Scientist: A tryptophan sits on a helix at this site on the target, a bacterial polymerase nucleotidyl transferase domain-containing protein. The binder is a nanobody, numbered sequentially rather than by an antibody scheme.

The target sequence is: MVERIKLTELLKEFRTGLETVYGSQLKGLYLFGSYARGEQDEESDVDMLVVVNDFESYYAEIHRTGQLMSDLSLKYSVTLCEVFIKEADWRHGDTPFLMNVRSEAIAA

The starting nanobody is: QLQLVESGGGLVQAGGSLRLSCTASGSMNRMGWFRQGPGKEREFVAVIYSSDGRTYYVDSVKGRFTISRDNAKNTLYLQMNSLKSEDTAVYYCAAETGTNYTLNYWGKGTRVTVSS

Backbone model:
Amino acid sequence: MVERIKLTELLKEFRTGLETVYGSQLKGLYLFGSYARGEQDEESDVDMLVVVNDFESYYAEIHRTGQLMSDLSLKYSVTLCEVFIKEADWRHGDTPFLMNVRSEAIAA
Amino acid sequence: QLQLVESGGGLVQAGGSLRLSCTASGSMNRMGWFRQGPGKEREFVAVIYSSDGRTYYVDSVKGRFTISRDNAKNTLYLQMNSLKSEDTAVYYCAAETGTNYTLNYWGKGTRVTVSS
């Protein structure tokens, strides 16, 4: 099936690209949302949680990965969405958002 | 292989109380309760951490539900008081073993029905 195979390839390229940008500061990468639940449709985003050791500005992380996001979204004809979180917050956070992500996330 | 077994569900009248239990076959880092009401997505209810006992609740159950655990029995509890019809759901126990911070282990669920 083209959809599942393409998703696997997308996630591999995304992880490789993030490893280039962050090196050892990349602490995890997780698929969540409708694609993780198998409930995606044609309008669904590919939602990714990007766990980084630490950062001072969320906006700066968005800019640091902007080209990678744009290139992959174009190549795979999907809307790729990222959410950044510090490792400490991913480890210890207990907000409804984080608990819902923990309930469905698939490591990538 | 970690196993989670829920019990304590049933039929109860509004305003009543139930206590759910979840017995685990091993130790875990965080444990929590989720629920899925008729025609709804599964939602977070409450969590407790093994390291410090800290708890967190979704706003809709604050003051009515209490999560707790008995470390000697590897058992998680959810005391549900002042039950409302909107609390009707299948309640799932979930756990994380501390390897990747996801809730990878789930019970089969226990049904709670709150009648008026």
């Amino acid at each position: 099936m083209v959809e599942r195979i393409k998703l696997t390839e997308l996630l591999k390229e995304f992880r490789t690209g993030l490893e280039t940008v962050y090196g050892s500061q990349l602490k995890g990468l997780y698929l969540f949302g409708s694609y993780a639940r198998g409930e995606q449709d044609e309008e669904s985003d590919v939602d990714m949680l990007v766990v980084v050791n630490d950062f001072e500005s969320y906006y700066a992380e968005i800019h640091r990965t902007g080209q990678l996001m744009s290139d992959l979204s174009l190549k795979y004809s999907v809307t790729l969405c990222e959410v950044f979180i510090k490792e400490a917050d991913w480890r210890h956070g207990d907000t409804p958002f984080l608990m819902n992500v923990r309930s469905e996330a698939i490591a990538a | 292989q970690l196993q989670l077994v829920e019990s304590g569900g049933g039929l109860v009248q509004a305003g009543g109380s139930l206590r759910l239990s979840c017995t685990a076959s091993g130790s875990m880092n965080r444990m929590g309760w989720f629920r899925q009401g008729p025609g709804k997505e599964r939602e977070f209810v409450a969590v407790i951490y093994s390291s410090d006992g800290r708890t967190y609740y979704v706003d809709s159950v604050k003051g009515r539900f209490t999560i707790s655990r008995d470390n000697a029995k590897n058992t998680l509890y959810l005391q549900m008081n002042s039950l409302k019809s909107e609390d009707t759901a299948v309640y799932y126990c979930a756990a994380e073993t501390g390897t990747n911070y996801t809730l990878n282990y789930w019970g089969k669920g226990t049904r709670v029905t709150v009648s008026s």

Colleague: Every structure and outcome here is a model's prediction, not a measurement. Each candidate is compared with the template, meaning the best design so far.

Scientist: What happens with Y56L in the binder?

Colleague: Y56 rests against D94, in a target loop. The mutation is predicted to destabilize the complex. The model finds no reliable pose, so new contacts are unknown, but leucine may fit that polar loop less well than tyrosine.

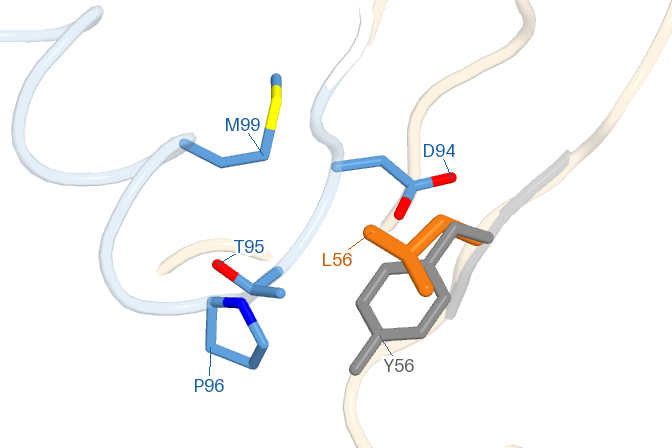
Y56L is overlaid on the template's pose near target D94, T95, P96 and M99, with the old side chain gray, the new one orange and target residues blue. In every panel, a dashed line is a polar contact in that particular model; some don't hold up in repeat predictions, and the text doesn't count them.

Scientist: And R54A?

Colleague: Binder R54 forms a salt bridge with target D94 and a hydrogen bond to the backbone of target H92. This candidate is less likely to bind, by the model. Its placement is uncertain, plausibly because alanine's methyl group can supply neither interaction.

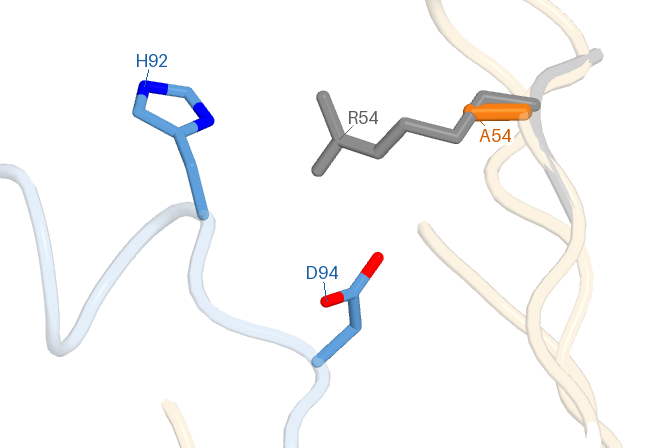
R54A is overlaid on the template's pose beside target H92 and D94.

Scientist: What about Y101L?

Colleague: Binder Y101 lies against target W90 and R91, hydrogen-bonds to that arginine, and has a backbone hydrogen bond with target R102. Leucine is predicted to destabilize the complex. No dependable pose emerges, so this template may need something tyrosine provides.

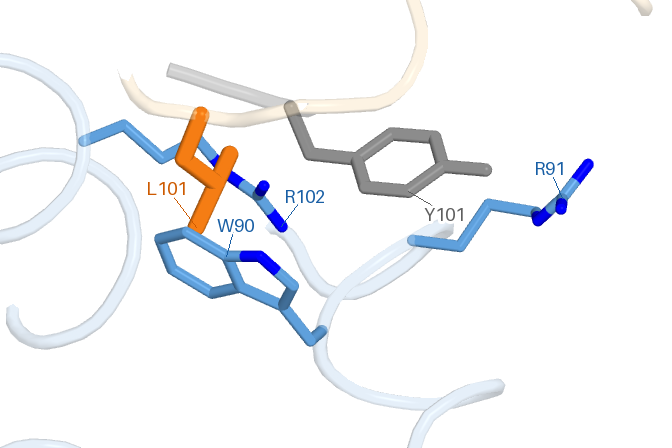
Y101L appears on the template's pose with target W90, R91 and R102.

Scientist: How does N100Q fare?

Colleague: Binder N100 touches target Y30 and has backbone hydrogen bonds with target Y30 and W90. The model rates glutamine less likely to bind and cannot place the candidate with confidence. The extra methylene might disturb the local fit of the binder's loop.

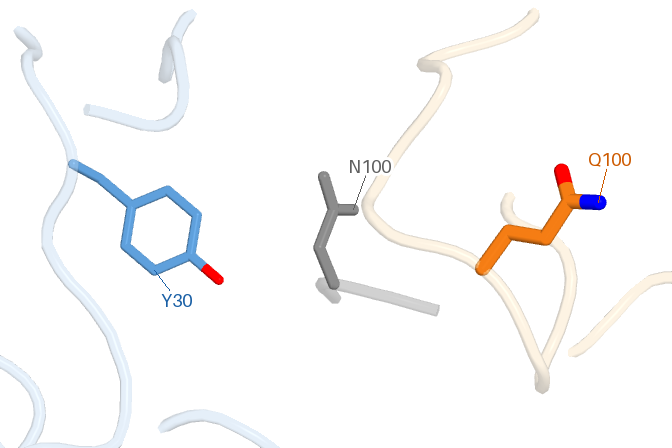
N100Q is laid onto the template's pose next to target Y30.

Scientist: What does R54N do?

Colleague: It replaces the arginine that reaches target H92 and D94, and the prediction is a less stable complex. The pose is unresolved. Asparagine can hydrogen-bond, but like alanine it lacks the reach and charge this template seems to use.

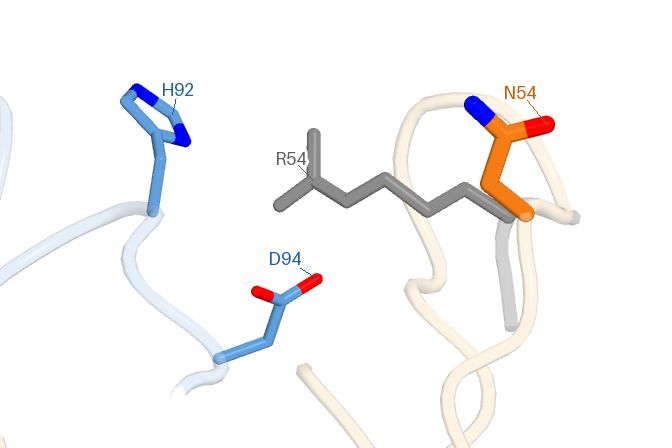
R54N is shown on the template's pose with target H92 and D94.

Scientist: And reversing a charge with R30E?

Colleague: Binder R30 hydrogen-bonds to the backbone of target R91 and lies against target R102, despite their like charges. By the model, binding becomes less likely. There is no trustworthy pose, but glutamate cannot donate that hydrogen bond, which may outweigh any relief from repulsion.

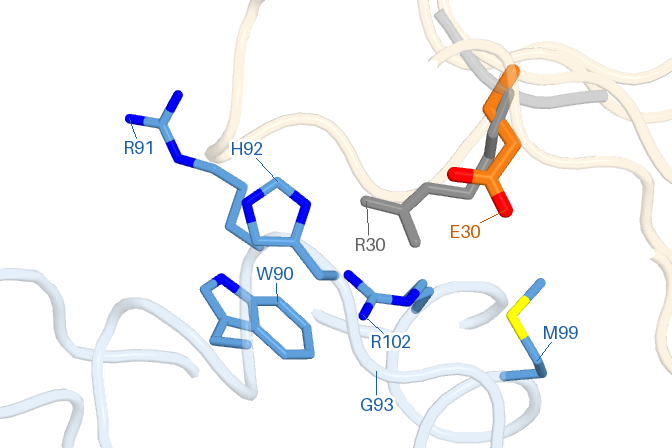
R30E is overlaid on the template's pose near target W90, R91, H92 and R102.

Scientist: What about Y101F?

Colleague: Binder Y101 contacts target W90 and R91, with a hydrogen bond to the latter. Removing its hydroxyl is predicted to destabilize the complex. The arrangement is uncertain, but together with leucine, this suggests the hydroxyl matters in this particular template.

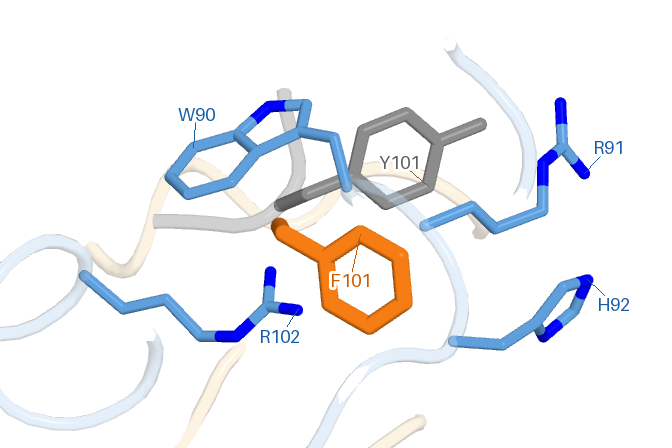
Y101F appears on the template's pose among target W90, R91, H92 and R102.

Scientist: How does L103V compare?

Colleague: Binder L103 nestles against target R102 and S103, and its backbone hydrogen-bonds to that arginine's backbone. Valine makes binding less likely, by the model, and yields no clear pose. Being shorter and branched nearer the backbone, it may fill the space poorly.

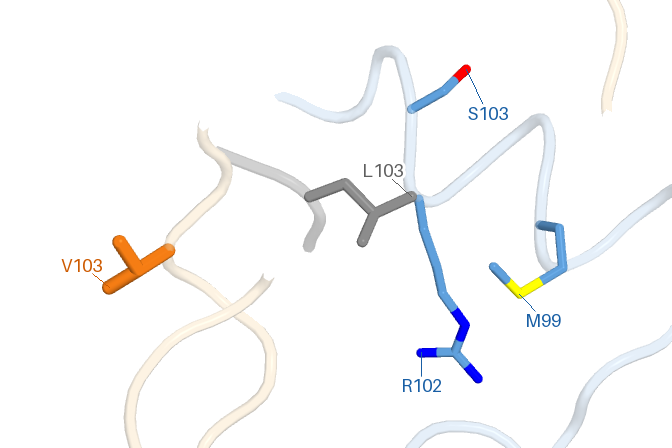
L103V is laid onto the template's pose beside target M99, R102 and S103.

Scientist: And Y56F?

Colleague: This changes the tyrosine resting on target D94. The mutation is predicted to destabilize the complex, with no settled pose. A ring alone seems insufficient, although the template's contacts don't explain why the hydroxyl would matter.

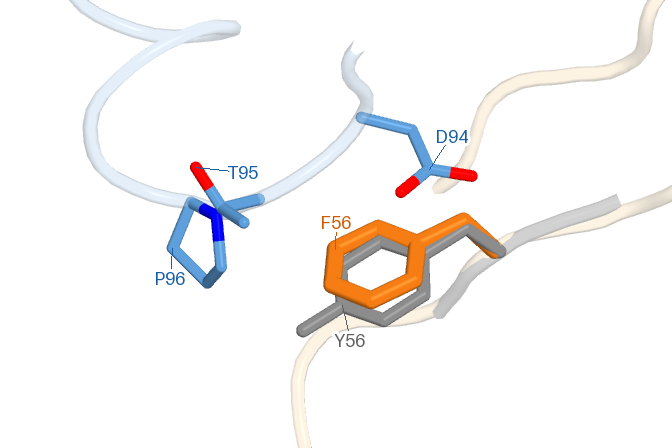
Y56F is shown on the template's pose near target D94, T95 and P96.

Scientist: What happens with Y49R?

Colleague: Binder Y49 also leans on target D94. Arginine is predicted to stabilize the complex, so this candidate becomes the template. R49 forms a salt bridge with target D94 and a hydrogen bond to the backbone of target H92. A positive hydrogen-bond donor probably suits this acidic loop better than packing alone.

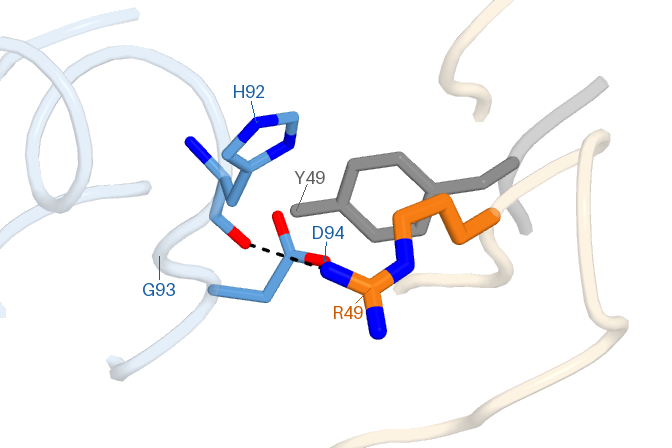
Y49R is shown with target H92, G93 and D94.

Scientist: What does Y101L do on this template?

Colleague: Binder Y101 still contacts target W90 and R91 and hydrogen-bonds to the latter. The candidate is more likely to bind, by the model, and L101 joins R49 in the template. Leucine loses that hydrogen bond but keeps the packing and the backbone bond with target R102. The same mutation ranked lower before, so perhaps R49 anchors the interface enough to make the hydroxyl dispensable. The contacts don't explain why leucine comes out ahead.

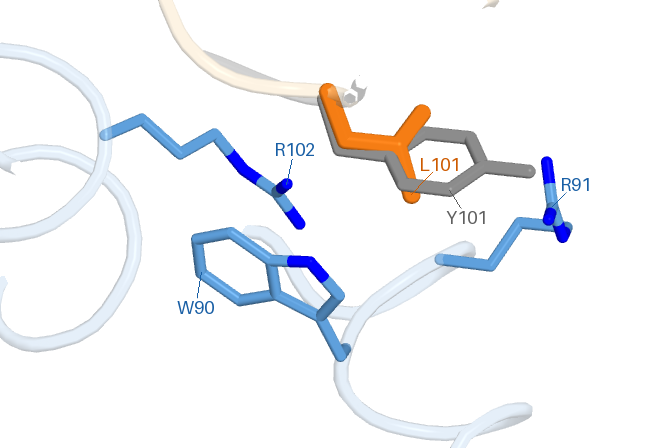
Y101L is shown beside target W90, R91 and R102.

Scientist: And Y56L in this background?

Colleague: Binder Y56 remains against target D94. Leucine is predicted to destabilize the complex greatly, and the model cannot settle on a pose. With phenylalanine also disfavored earlier, the position appears to prefer the whole tyrosine side chain.

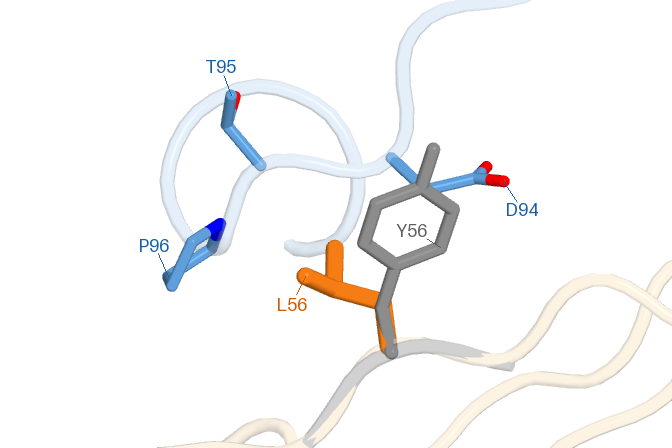
Y56L is overlaid on the template's pose by target D94, T95 and P96.

Scientist: How about L101Q?

Colleague: Binder L101 sits against target W90 and R91, with a backbone bond to target R102. The model finds glutamine far less likely to bind and gives no reliable placement. A polar amide is probably a poor partner for the tryptophan ring and the arginine's hydrocarbon stem.

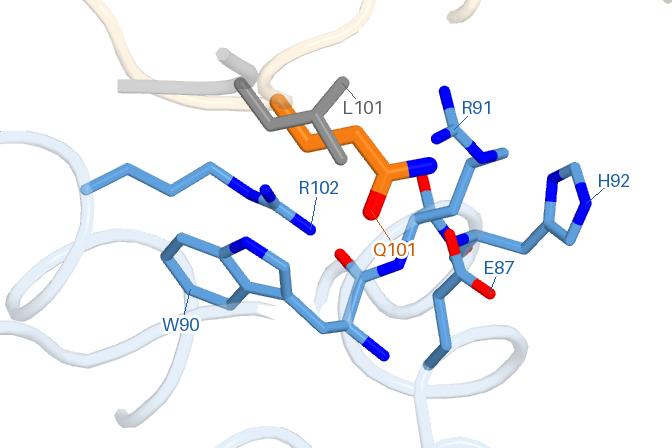
L101Q appears on the template's pose near target E87, W90, R91 and R102.

Scientist: What comes of R30Q?

Colleague: Binder R30 now touches target D94, M99 and R102, forming a salt bridge with the aspartate while still bonding to target R91's backbone. A large destabilization is predicted, with the pose left uncertain. Glutamine, like glutamate, lacks the long, positively charged side chain that seems to tie these residues together.

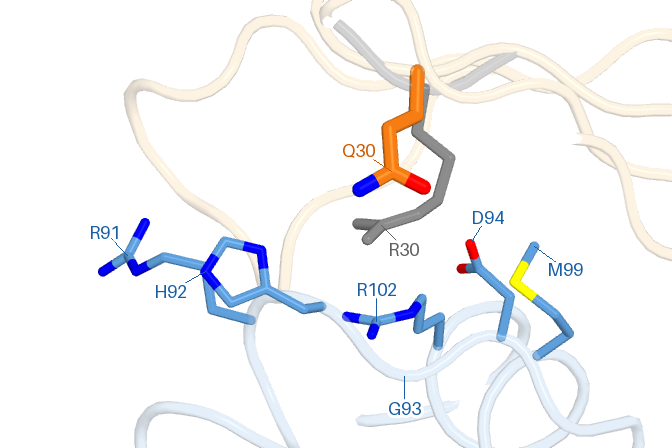
R30Q is laid onto the template's pose among target R91, D94, M99 and R102.

Scientist: And T97D?

Colleague: Binder T97 has no persistent contact with the target. Predicted stability is essentially unchanged, and the template keeps threonine. Aspartate makes no lasting contact either, which probably explains the indifference.

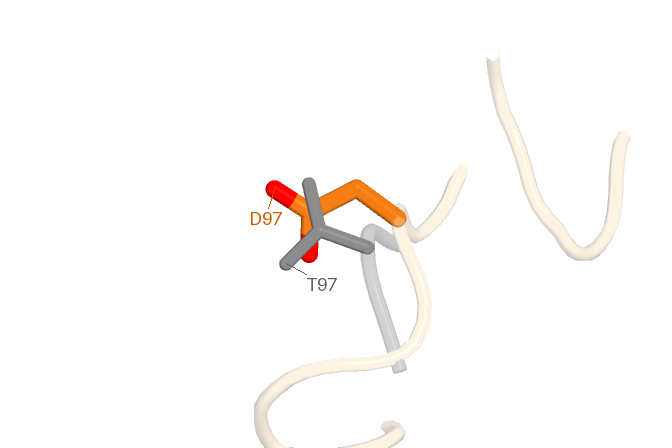
T97D is shown with no target residue close enough to draw.

Scientist: What about L103Y?

Colleague: Binder L103 still lies against target R102 and S103, paired with the arginine's backbone. Tyrosine leaves the candidate much less likely to bind, by the model. No convincing pose results, and the bulky ring may crowd the backbone pairing.

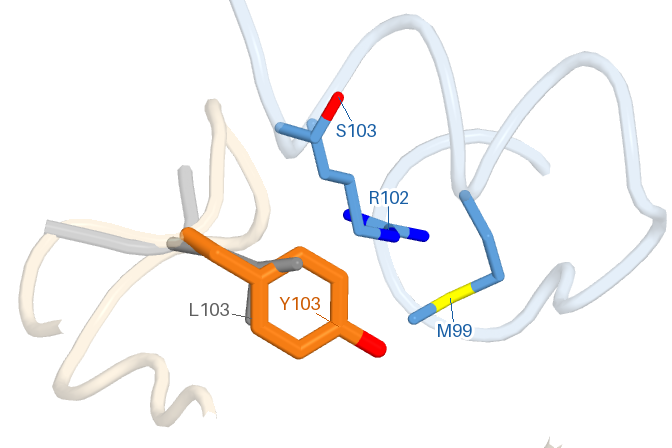
L103Y is overlaid on the template's pose with target M99, R102 and S103.

Scientist: And L103V on this template?

Colleague: It replaces that same leucine against target R102 and S103, and is predicted to destabilize the complex severely. Again the placement is unclear. With both a smaller and a larger residue disfavored, leucine's shape seems to matter.

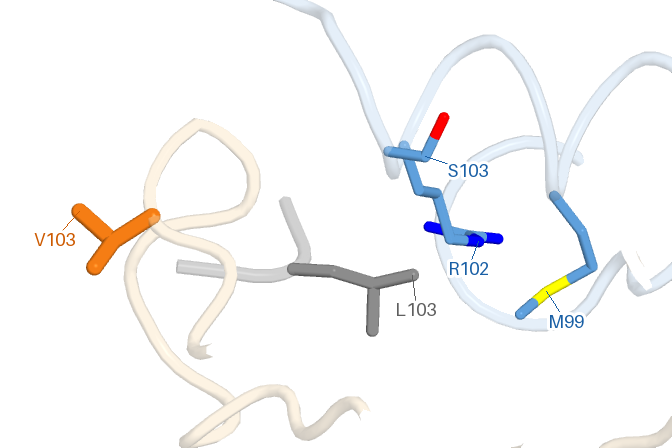
L103V appears on the template's pose near target M99, R102 and S103.

Scientist: How does T102L fare?

Colleague: In this template, binder T102 touches only target Y30. Leucine is predicted to stabilize the complex and is carried forward. It reaches target Y30, W90, R102 and A105, probably covering this largely nonpolar patch more fully. Elsewhere, binder E41 gains a salt bridge with target R37, which may contribute.

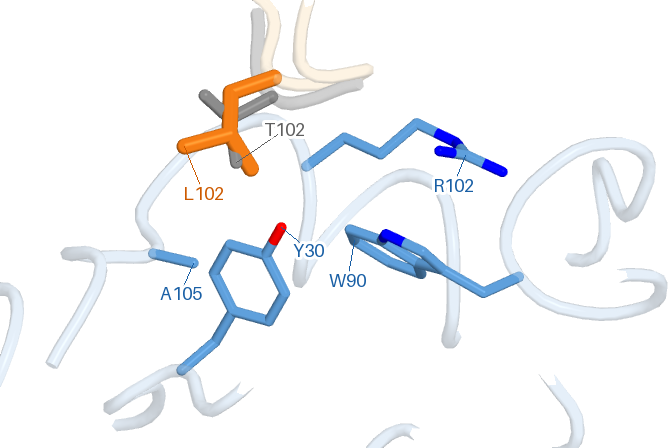
T102L is shown with target Y30, W90, R102 and A105.

Scientist: Which candidate ranks highest overall?

Colleague: The one combining Y49R, Y101L and T102L. By the model, it is far more likely to bind than the starting nanobody, and its interface is predicted with confidence.

Its sequence is: QLQLVESGGGLVQAGGSLRLSCTASGSMNRMGWFRQGPGKEREFVAVIRSSDGRTYYVDSVKGRFTISRDNAKNTLYLQMNSLKSEDTAVYYCAAETGTNLLLNYWGKGTRVTVSS

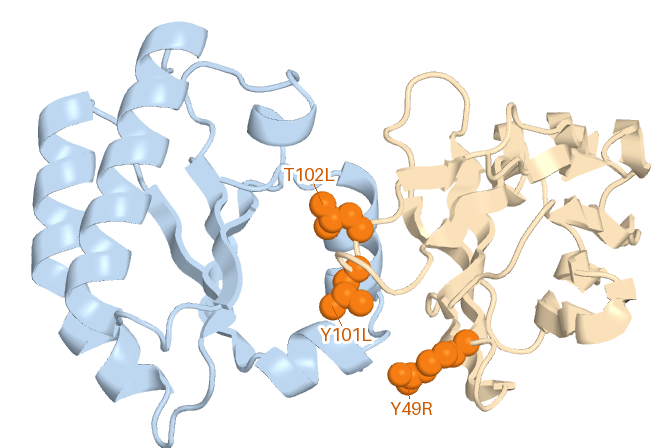
The whole final complex has the target in pale blue and the binder in pale orange, with side chains that differ from the start as orange spheres.

Scientist: So what does this target want from a binder?

Colleague: The predictions favor arginines at binder positions 30 and 49, pairing with target D94 and bonding to the nearby backbone, plus tyrosine at 56 against the same aspartate. They also favor leucines at binder positions 101 to 103, covering target Y30, W90, R91, R102, S103 and A105. Leucine at 101 is favored only with R49 present, so a mutation's value can depend on its template.

Binder F34, F44, V47 and W106 add packing around target M99 and S103, while binder E41 and R42 add polar contacts, though no candidate tests these positions. Binder R54 and N100 appear to matter in the starting design but have no steady contacts in the final one.

The predictions argue against removing the positive charge at binder position 30, trading tyrosine at 56 for leucine or phenylalanine, putting glutamine at 101, or replacing leucine at 103 with the smaller valine or the bulkier tyrosine.